Designing a nanobody against the UPF0102 protein EDD75_1061

The target is UPF0102 protein EDD75_1061, from the Terrabacteria group: MPDARRRRGAEAEALAAAYLKRKGYQILARNYRCRYGEIDLIAIDQGTLVFVEVRAKSSLHFGTPQESVGYKKQQKLREVARYYLANEWRRGSPCRFDVVAVQFDRESGEMKDLEHIENAF

The starting nanobody, numbered sequentially rather than by an antibody scheme: QVQLQESGGGLVQAGGSLRLSCVASGRTSSDNVYVWFRQAPGKERKFVAAIGLSLTFYAESVKGRFTISRDNAKNTVHLQMNSLKPEDTAVYYCHSQALYSIDDYWGKGTQVTVSS

Folding the sequences together gives this model.
Amino acid sequence: MPDARRRRGAEAEALAAAYLKRKGYQILARNYRCRYGEIDLIAIDQGTLVFVEVRAKSSLHFGTPQESVGYKKQQKLREVARYYLANEWRRGSPCRFDVVAVQFDRESGEMKDLEHIENAF
Amino acid sequence: QVQLQESGGGLVQAGGSLRLSCVASGRTSSDNVYVWFRQAPGKERKFVAAIGLSLTFYAESVKGRFTISRDNAKNTVHLQMNSLKPEDTAVYYCHSQALYSIDDYWGKGTQVTVSS
């Protein structure tokens, strides 16, 4: 039970990675973790460093990208990104935060939709 | 390393069907996410369908016409393509994305041509 939910989340992240690679992104890291938290994907898109949160979305689609990632989570992601830029990347690059939203069927667990939102916050 | 070999492409009339296969060999992992992409001449690669152990996903343009499936015992992924249209003409590529790392693998592709 817990393993199936964890696997489903990991598969959504792997699919997001494949989707971004198809768009020409290079994936630099998966599940990057530091003392400030974790980022699901870190990629580069034509010189821009892209920090990606992969989110499940409900069957009812509401609101803006900001509503899909709460303010406290956004601040945590910014802290992790600052840490990455200072310690791993160590060069000046423009950066942004994207969301990949994945909709699952609640009964079957089958993924029904994927949406990539650039500059989500 | 993982090696991917696609097969099952060919020439078919509109409205027809084809079944593509992707056989994975080498250091295979049953938990990788497998993805079909396609590339028409002069166009970018486009997502078609994906399958993991606990997910399936389809591009909107193929929903209801294409079905992705897998046979883990044979390390094979299939794409059943029904009600084919000329706009489905492309080289179809199999892609394997590691579940927990950035590693990925590509096949060499198989040509699908749908005549009107």
């Amino acid at each position: 039970m817990p393993d199936a939910r964890r696997r489903r989340g990991a598969e959504a992240e792997a699919l997001a990675a494949a989707y971004l690679k198809r768009k020409g992104y290079q994936i630099l890291a998966r599940n990057y973790r530091c003392r400030y938290g974790e980022i699901d994907l870190i990629a580069i898109d034509q010189g821009t460093l892209v920090f990606v949160e992969v989110r499940a979305k409900s069957s009812l689609h509401f609101g803006t990208p900001q509503e899909s990632v709460g303010y406290k989570k956004q601040q945590k992601l910014r802290e992790v990104a600052r840490y990455y830029l200072a310690n791993e990347w160590r060069r000046g690059s423009p950066c942004r935060f994207d969301v990949v939203a994945v909709q699952f069927d609640r009964e079957s667990g089958e993924m029904k939709d994927l949406e990539h939102i650039e500059n989500a916050f | 390393q993982v090696q991917l070999q696609e097969s099952g492409g060919g020439l078919v009339q509109a409205g027809g069907s084809l079944r593509l296969s992707c056989v994975a060999s080498g250091r295979t992992s049953s938990d990788n996410v497998y993805v079909w992409f396609r590339q028409a001449p002069g166009k970018e690669r486009k997502f078609v369908a994906a399958i993991g152990l606990s997910l399936t996903f389809y591009a909107e343009s193929v929903k209801g016409r294409f079905t992705i499936s897998r046979d883990n015992a044979k390390n094979t992924v299939h794409l059943q393509m029904n009600s084919l249209k000329p706009e489905d003409t492309a080289v179809y590529y199999c892609h394997s994305q590691a579940l927990y790392s950035i590693d990925d693998y590509w096949g060499k592709g198989t040509q699908v041509t749908v005549s009107s």

All structures and outcomes here are predicted by computation at the binding interface, not measured.

The L55S variant is predicted to engage the target far less strongly than the starting design, which remains the running best. Leu55, in the binder's CDR2 loop, rests against target Glu11 and makes a backbone hydrogen bond to it. Serine could offer the same backbone but has little nonpolar surface, so lost packing is a plausible cause. The variant has no reliable binding position in which to check this.

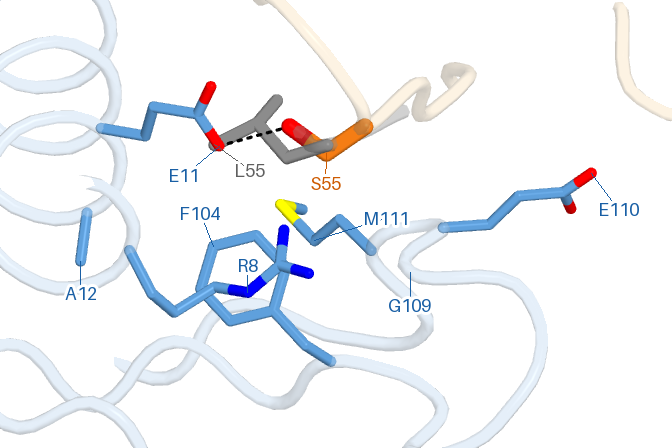
L55S beside target Glu11, Ala12 and Met111, with the old side chain gray, the new one orange and the target's residues blue. Each close-up shows one of several predicted models, with close polar atoms joined by dashes; the discussion ignores those that don't recur across predictions.

Once S101T is introduced, the predicted interaction strengthens, and this variant becomes the running best. In the binder's CDR3, Ser101 makes a backbone hydrogen bond to target Arg30, and Thr101 keeps it. The contacts therefore do not explain the gain, although threonine's branched side chain may steady the loop by restricting its backbone.

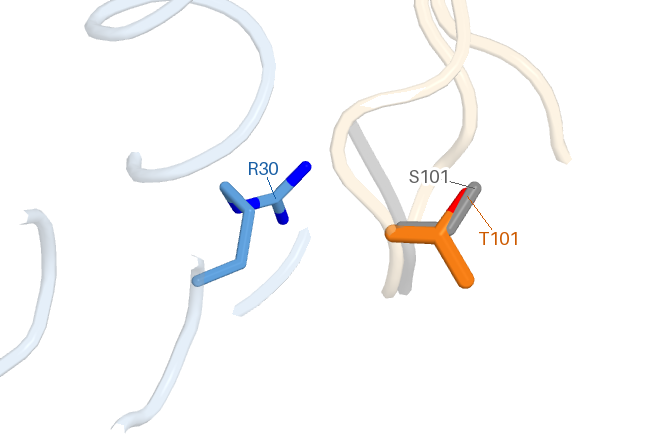
S101T beside target Arg30.

For the L53V variant, the computed strength of binding stays about the same, and the replacement is not kept. Like Leu53 in CDR2, the shorter valine lies against target Arg7 and makes a backbone hydrogen bond to target Glu11, so either aliphatic residue seems to serve. Binder Asp31 also gains a salt bridge to Arg7, with no evident net benefit.

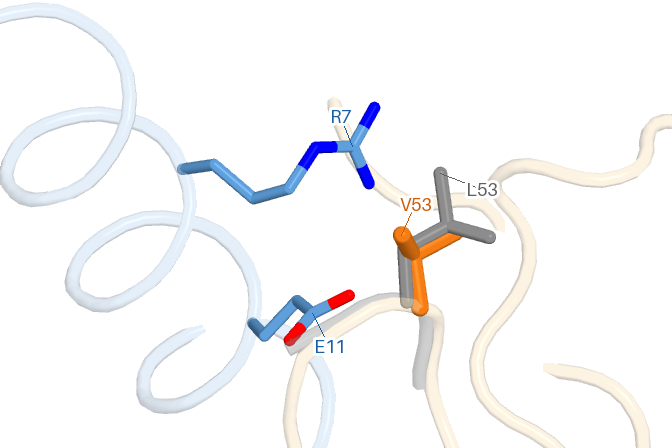
L53V beside target Arg7 and Glu11.

The S54A/I102L variant is modelled as binding far less strongly than the running best and is discarded. Binder Ser54 hydrogen-bonds to target Glu11 through both backbone and side chain, while binder Ile102 nestles against target Ile27, Ala29 and Arg30 and makes a backbone hydrogen bond to Lys21. Alanine removes a hydroxyl, and leucine moves a branch point. Either could spoil the fit, and no dependable complex emerges to show which does.

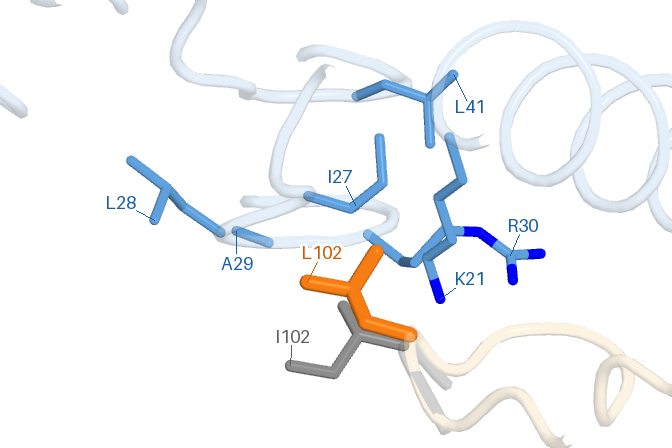
I102L, laid onto the earlier design's pose, near target Lys21, Ile27, Ala29 and Arg30.

Once D104K is introduced, the predicted interaction weakens sharply, and the running best stands. Asp104, in the binder's CDR3, lies against target Lys21 and forms a salt bridge with it. The replacement would put a positive charge next to another positive charge. Repulsion is a reasonable inference, though the variant cannot be placed on the target with any certainty.

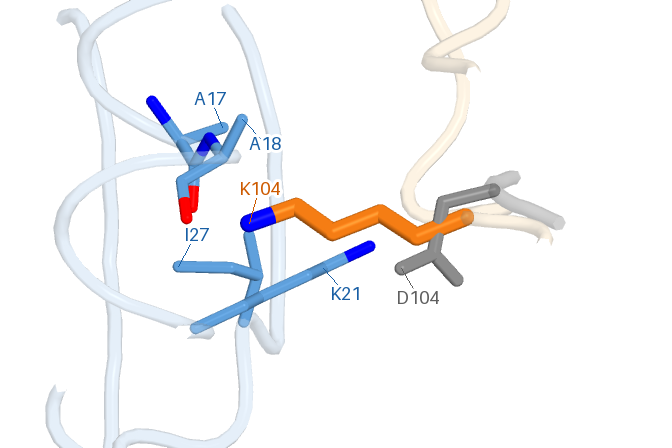
D104K, laid onto the earlier design's pose, near target Ala17, Ala18, Lys21 and Ile27.

For the S54G/Y100H variant, the expected strength of binding shrinks greatly, and neither replacement is carried forward. Glycine removes the binder hydroxyl that bonds to target Glu11 and makes CDR2 more flexible. In CDR3, histidine offers a smaller, more polar ring where Tyr100 covers target Ala10. The new contacts are uncertain, and the loss cannot be assigned to either change.

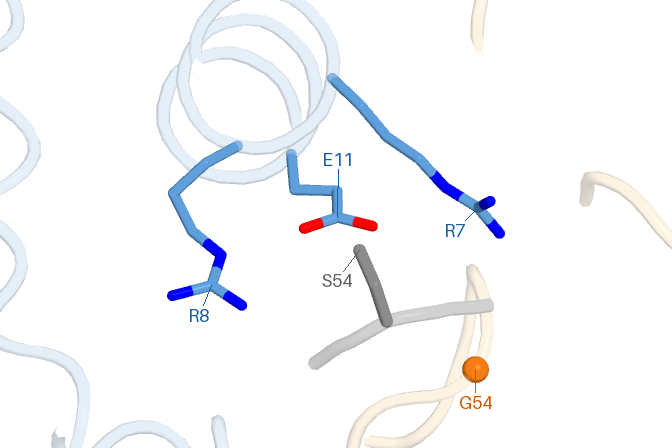
S54G beside target Arg7, Arg8 and Glu11.

The Y100H/D104E variant is predicted to hold the target far less strongly than the running best and is set aside. Histidine again replaces the ring that meets target Ala10. Glutamate keeps the charge that binder Asp104 presents to target Lys21 but extends it by a methylene group. No trustworthy binding arrangement results. Y100H is common to this loss and the previous one, which makes it suspect without isolating it.

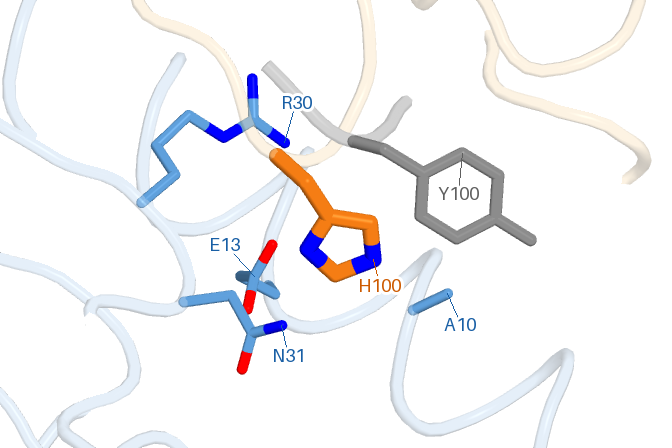
Y100H beside target Ala10, Glu13, Arg30 and Asn31.

Once Y100A is introduced alone, the modelled interaction weakens severely, so the tyrosine stays. Alanine leaves only a methyl group where the binder's aromatic ring lay on target Ala10, and the complex becomes poorly defined. The tyrosine seems to matter more than its modest contact suggests, perhaps by burying target surface or by supporting the shape of CDR3.

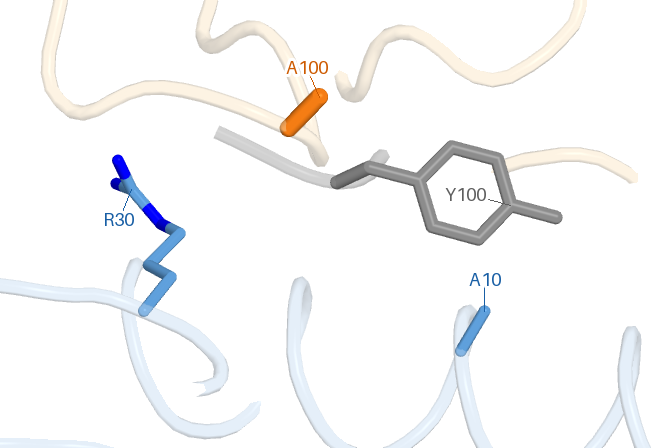
Y100A beside target Ala10 and Arg30.

For the T56R/Y100W variant, the predicted strength of binding shrinks, and the running best is unchanged. Thr56 in CDR2 shares a hydrogen bond with target Met111, backbone to backbone, whereas Arg56 only grazes target Glu110 and Met111. Binder Trp100 still covers target Ala10, as tyrosine does. The lost bond could explain the decline, but a cost from the bulkier ring cannot be excluded.

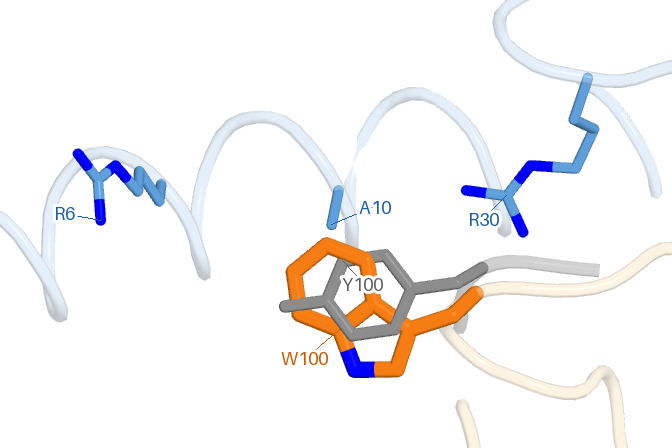
Y100W beside target Arg6, Ala10 and Arg30.

The A50N/L53H variant is computed to engage the target far less strongly than the running best and is dropped. In CDR2, Ala50 sits against target Leu15, and Leu53 lies along target Arg7 while its backbone bonds to Glu11. Asparagine may crowd a nonpolar contact with a polar amide, and histidine may fit along the arginine less well than an aliphatic chain. With both changed and no credible placement, these remain conjectures.

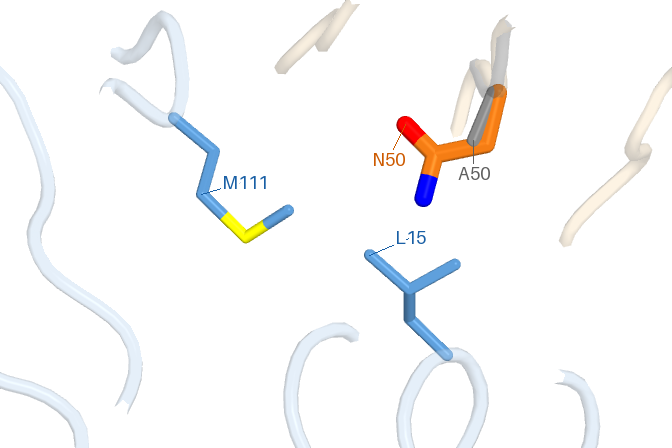
A50N, laid onto the earlier design's pose, near target Leu15 and Met111.

Once A98S is introduced, the expected interaction weakens greatly, and alanine is retained. Ala98 in CDR3 makes a backbone hydrogen bond to target Arg30, which serine could in principle also make, yet the variant finds no convincing position on the target. The contacts do not explain this; the added hydroxyl might favor a different loop conformation.

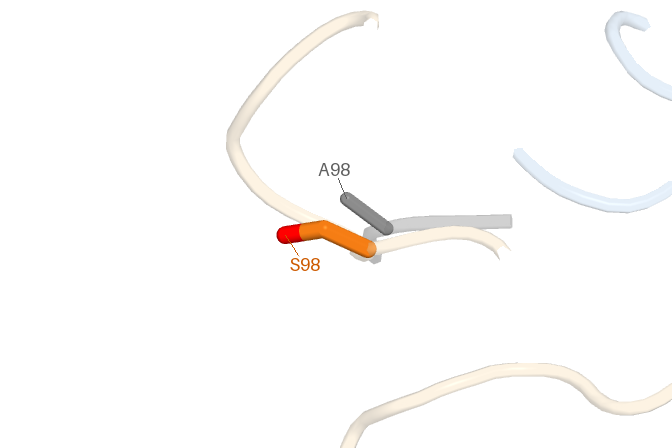
A98S, with no target residue close enough to be drawn.

For the T101E/I102F variant, the modelled strength of binding falls steeply, and both replacements are rejected. Binder Thr101 and Ile102 make backbone hydrogen bonds to target Arg30 and Lys21 respectively, and the isoleucine fits against target Ile27, Ala29 and Arg30. Glutamate near an arginine looks attractive, but it gives up threonine's branching, and phenylalanine may be too large for the site. The complex is too uncertain to separate these effects.

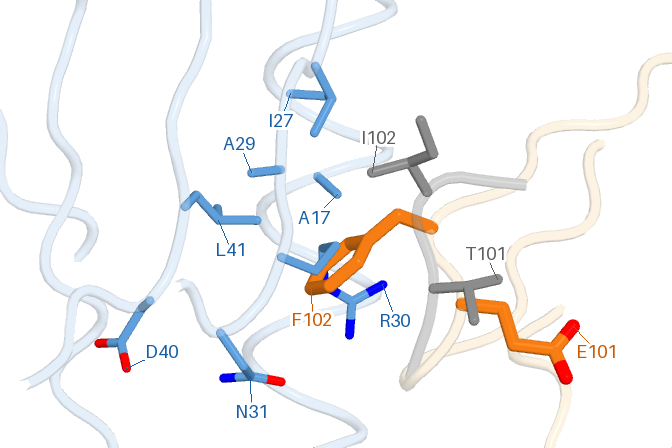
T101E/I102F, laid onto the earlier design's pose, near target Ile27, Ala29, Arg30 and Leu41.

The S54E variant is predicted to engage the target more strongly than the running best and takes its place, with Thr101 retained. Binder position 54 gives up its side-chain hydrogen bond to target Glu11 but keeps the backbone one, and the longer glutamate now lies against Ala4, Arg7 and Arg8 on the target helix. Added packing and a negative charge near these arginines probably outweigh the lost bond. The salt bridge from binder Asp31 to target Arg7 also appears.

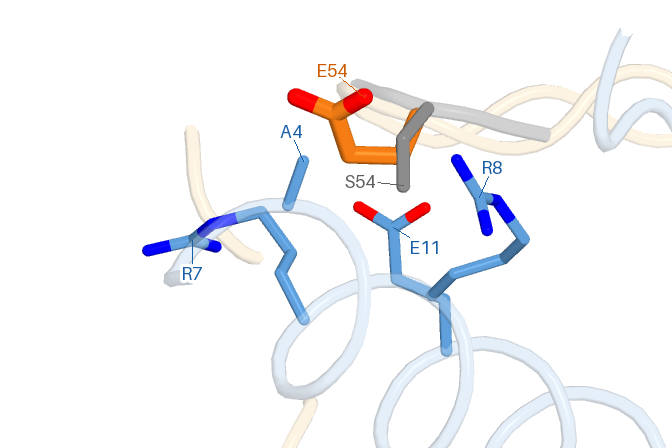
S54E beside target Ala4, Arg7, Arg8 and Glu11.

Once E54D/T101V is introduced, the computed interaction weakens sharply, and the running best keeps Glu54 and Thr101. Aspartate preserves the charge but may be too short to lie across target Ala4, Arg7 and Arg8. Valine preserves threonine's shape near target Arg30 but lacks its hydroxyl. Conservative as both look, together they leave no reliable complex, and either may be responsible.

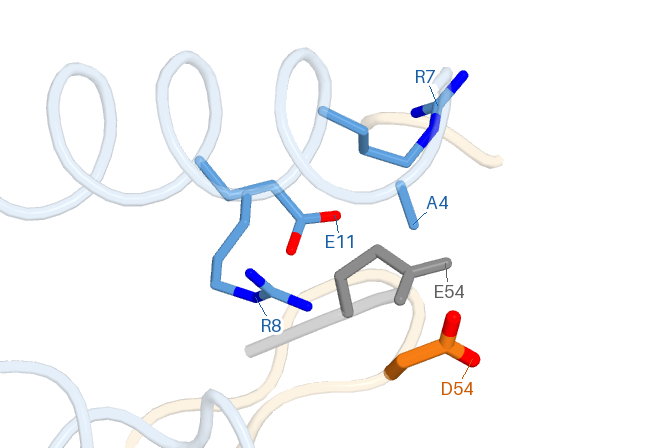
E54D, laid onto the earlier design's pose, near target Ala4, Arg7, Arg8 and Glu11.

For the T56D variant, the predicted strength of binding shrinks greatly, so threonine stays. In the running best, binder Thr56 only brushes target Met111, a contact too slight to explain the loss, and the variant's own contacts are unresolved. Aspartate may be repelled by nearby target Glu110, or it may alter the CDR2 backbone.

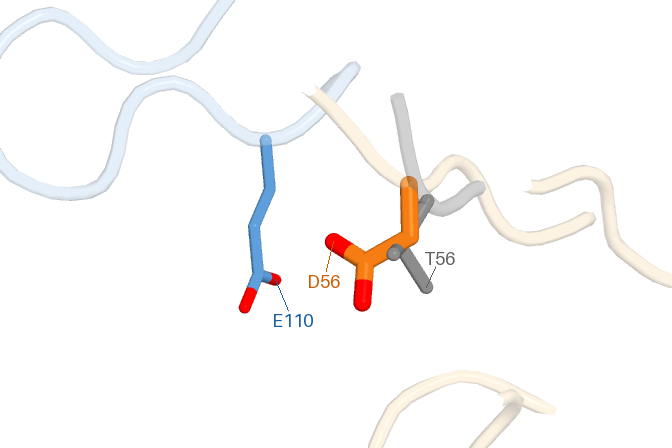
T56D beside target Glu110.

The L53V/D104G variant is modelled as binding more strongly than the running best, and both replacements are carried forward. Val53 keeps leucine's contacts with target Arg7 and Glu11, while Gly104 loses the salt bridge and scarcely reaches target Lys21. Elsewhere, binder Leu99 gains contact with target Arg7 and binder Trp106 with target Arg22, as binder Phe57 leaves target Leu15.

The salt bridge to Lys21 thus appears dispensable here, and glycine's flexibility may let the binder settle differently. L53V alone made little difference earlier, but that was before Glu54 was present, so the gain belongs to the pair.

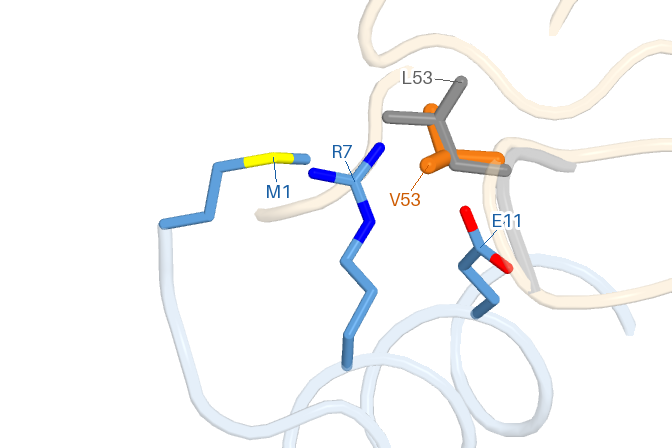
L53V beside target Met1, Arg7 and Glu11.

Once E54S is introduced, the predicted interaction weakens severely, and glutamate is retained. Restoring serine removes the long, charged binder side chain that lies on target Ala4, Arg7 and Arg8, and the binding position becomes uncertain. Serine supported a defined complex in earlier designs, so the binder may depend more heavily on Glu54 once it carries Val53 and Gly104.

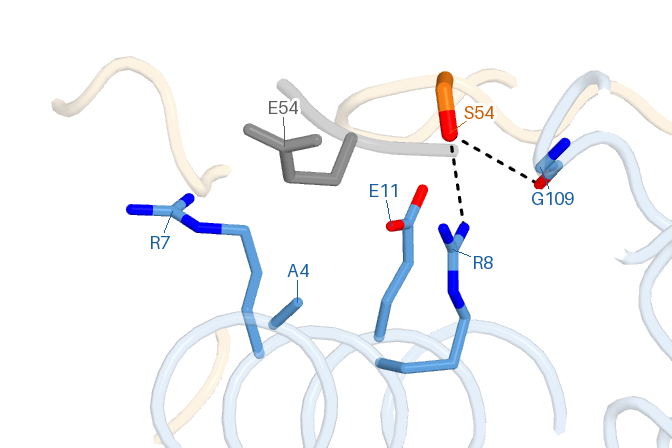
E54S beside target Ala4, Arg7, Arg8 and Glu11.

The best design overall carries L53V/S54E/S101T/D104G. It is predicted to bind far more strongly than the starting nanobody, and its interface is modelled with confidence.

Its sequence is: QVQLQESGGGLVQAGGSLRLSCVASGRTSSDNVYVWFRQAPGKERKFVAAIGVELTFYAESVKGRFTISRDNAKNTVHLQMNSLKPEDTAVYYCHSQALYTIDGYWGKGTQVTVSS

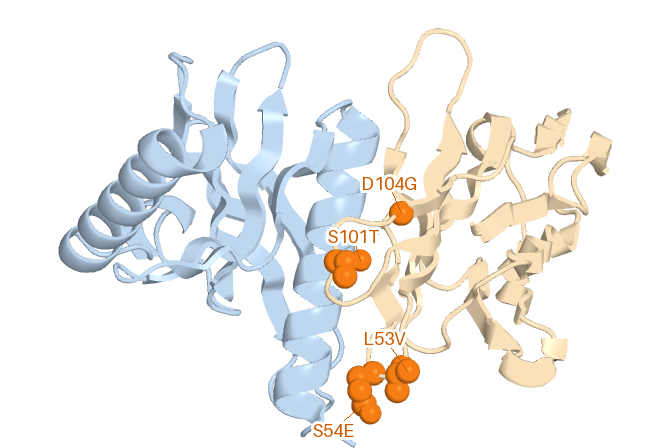
The whole final complex, with the target pale blue, the binder pale orange and the side chains that differ from the start as orange spheres.

The predictions favor a binder that covers the target's helical face from Ala4 to Arg22 and reaches the strands beside it. Near target Arg7 and Arg8, they favor glutamate at binder position 54 and an aliphatic residue at 53, with binder Asp31 supplying a salt bridge. The backbone of binder residues 53 to 55 holds target Glu11, and leucine at 55 adds nonpolar packing. Binder Val35 and Ala50 meet target Leu15, and binder Phe57 lies along target Met111 to Leu114. The framework aromatics Phe37, Phe47 and Trp106 cover target Ala18, Tyr19 and Arg22, although no variant tests them.

In CDR3, the favored design directs backbone hydrogen bonds at target Arg30 and Lys21, so side chains may matter for loop shape as well as for contact. The predictions prefer alanine at binder position 98, tyrosine at 100 over target Ala10, and threonine at 101, and they retain isoleucine at 102 against the target strand. Position 104 needs no charge, at least when glycine there accompanies Val53 and Glu54.

On the binder, the clearest things to avoid are serine at 55 or 98, aspartate at 56, alanine at 100, lysine at 104 and a return to serine at 54. Asparagine at 50, histidine at 53 or 100, and leucine or phenylalanine at 102 also warrant caution, though each is disfavored only in combination with another replacement.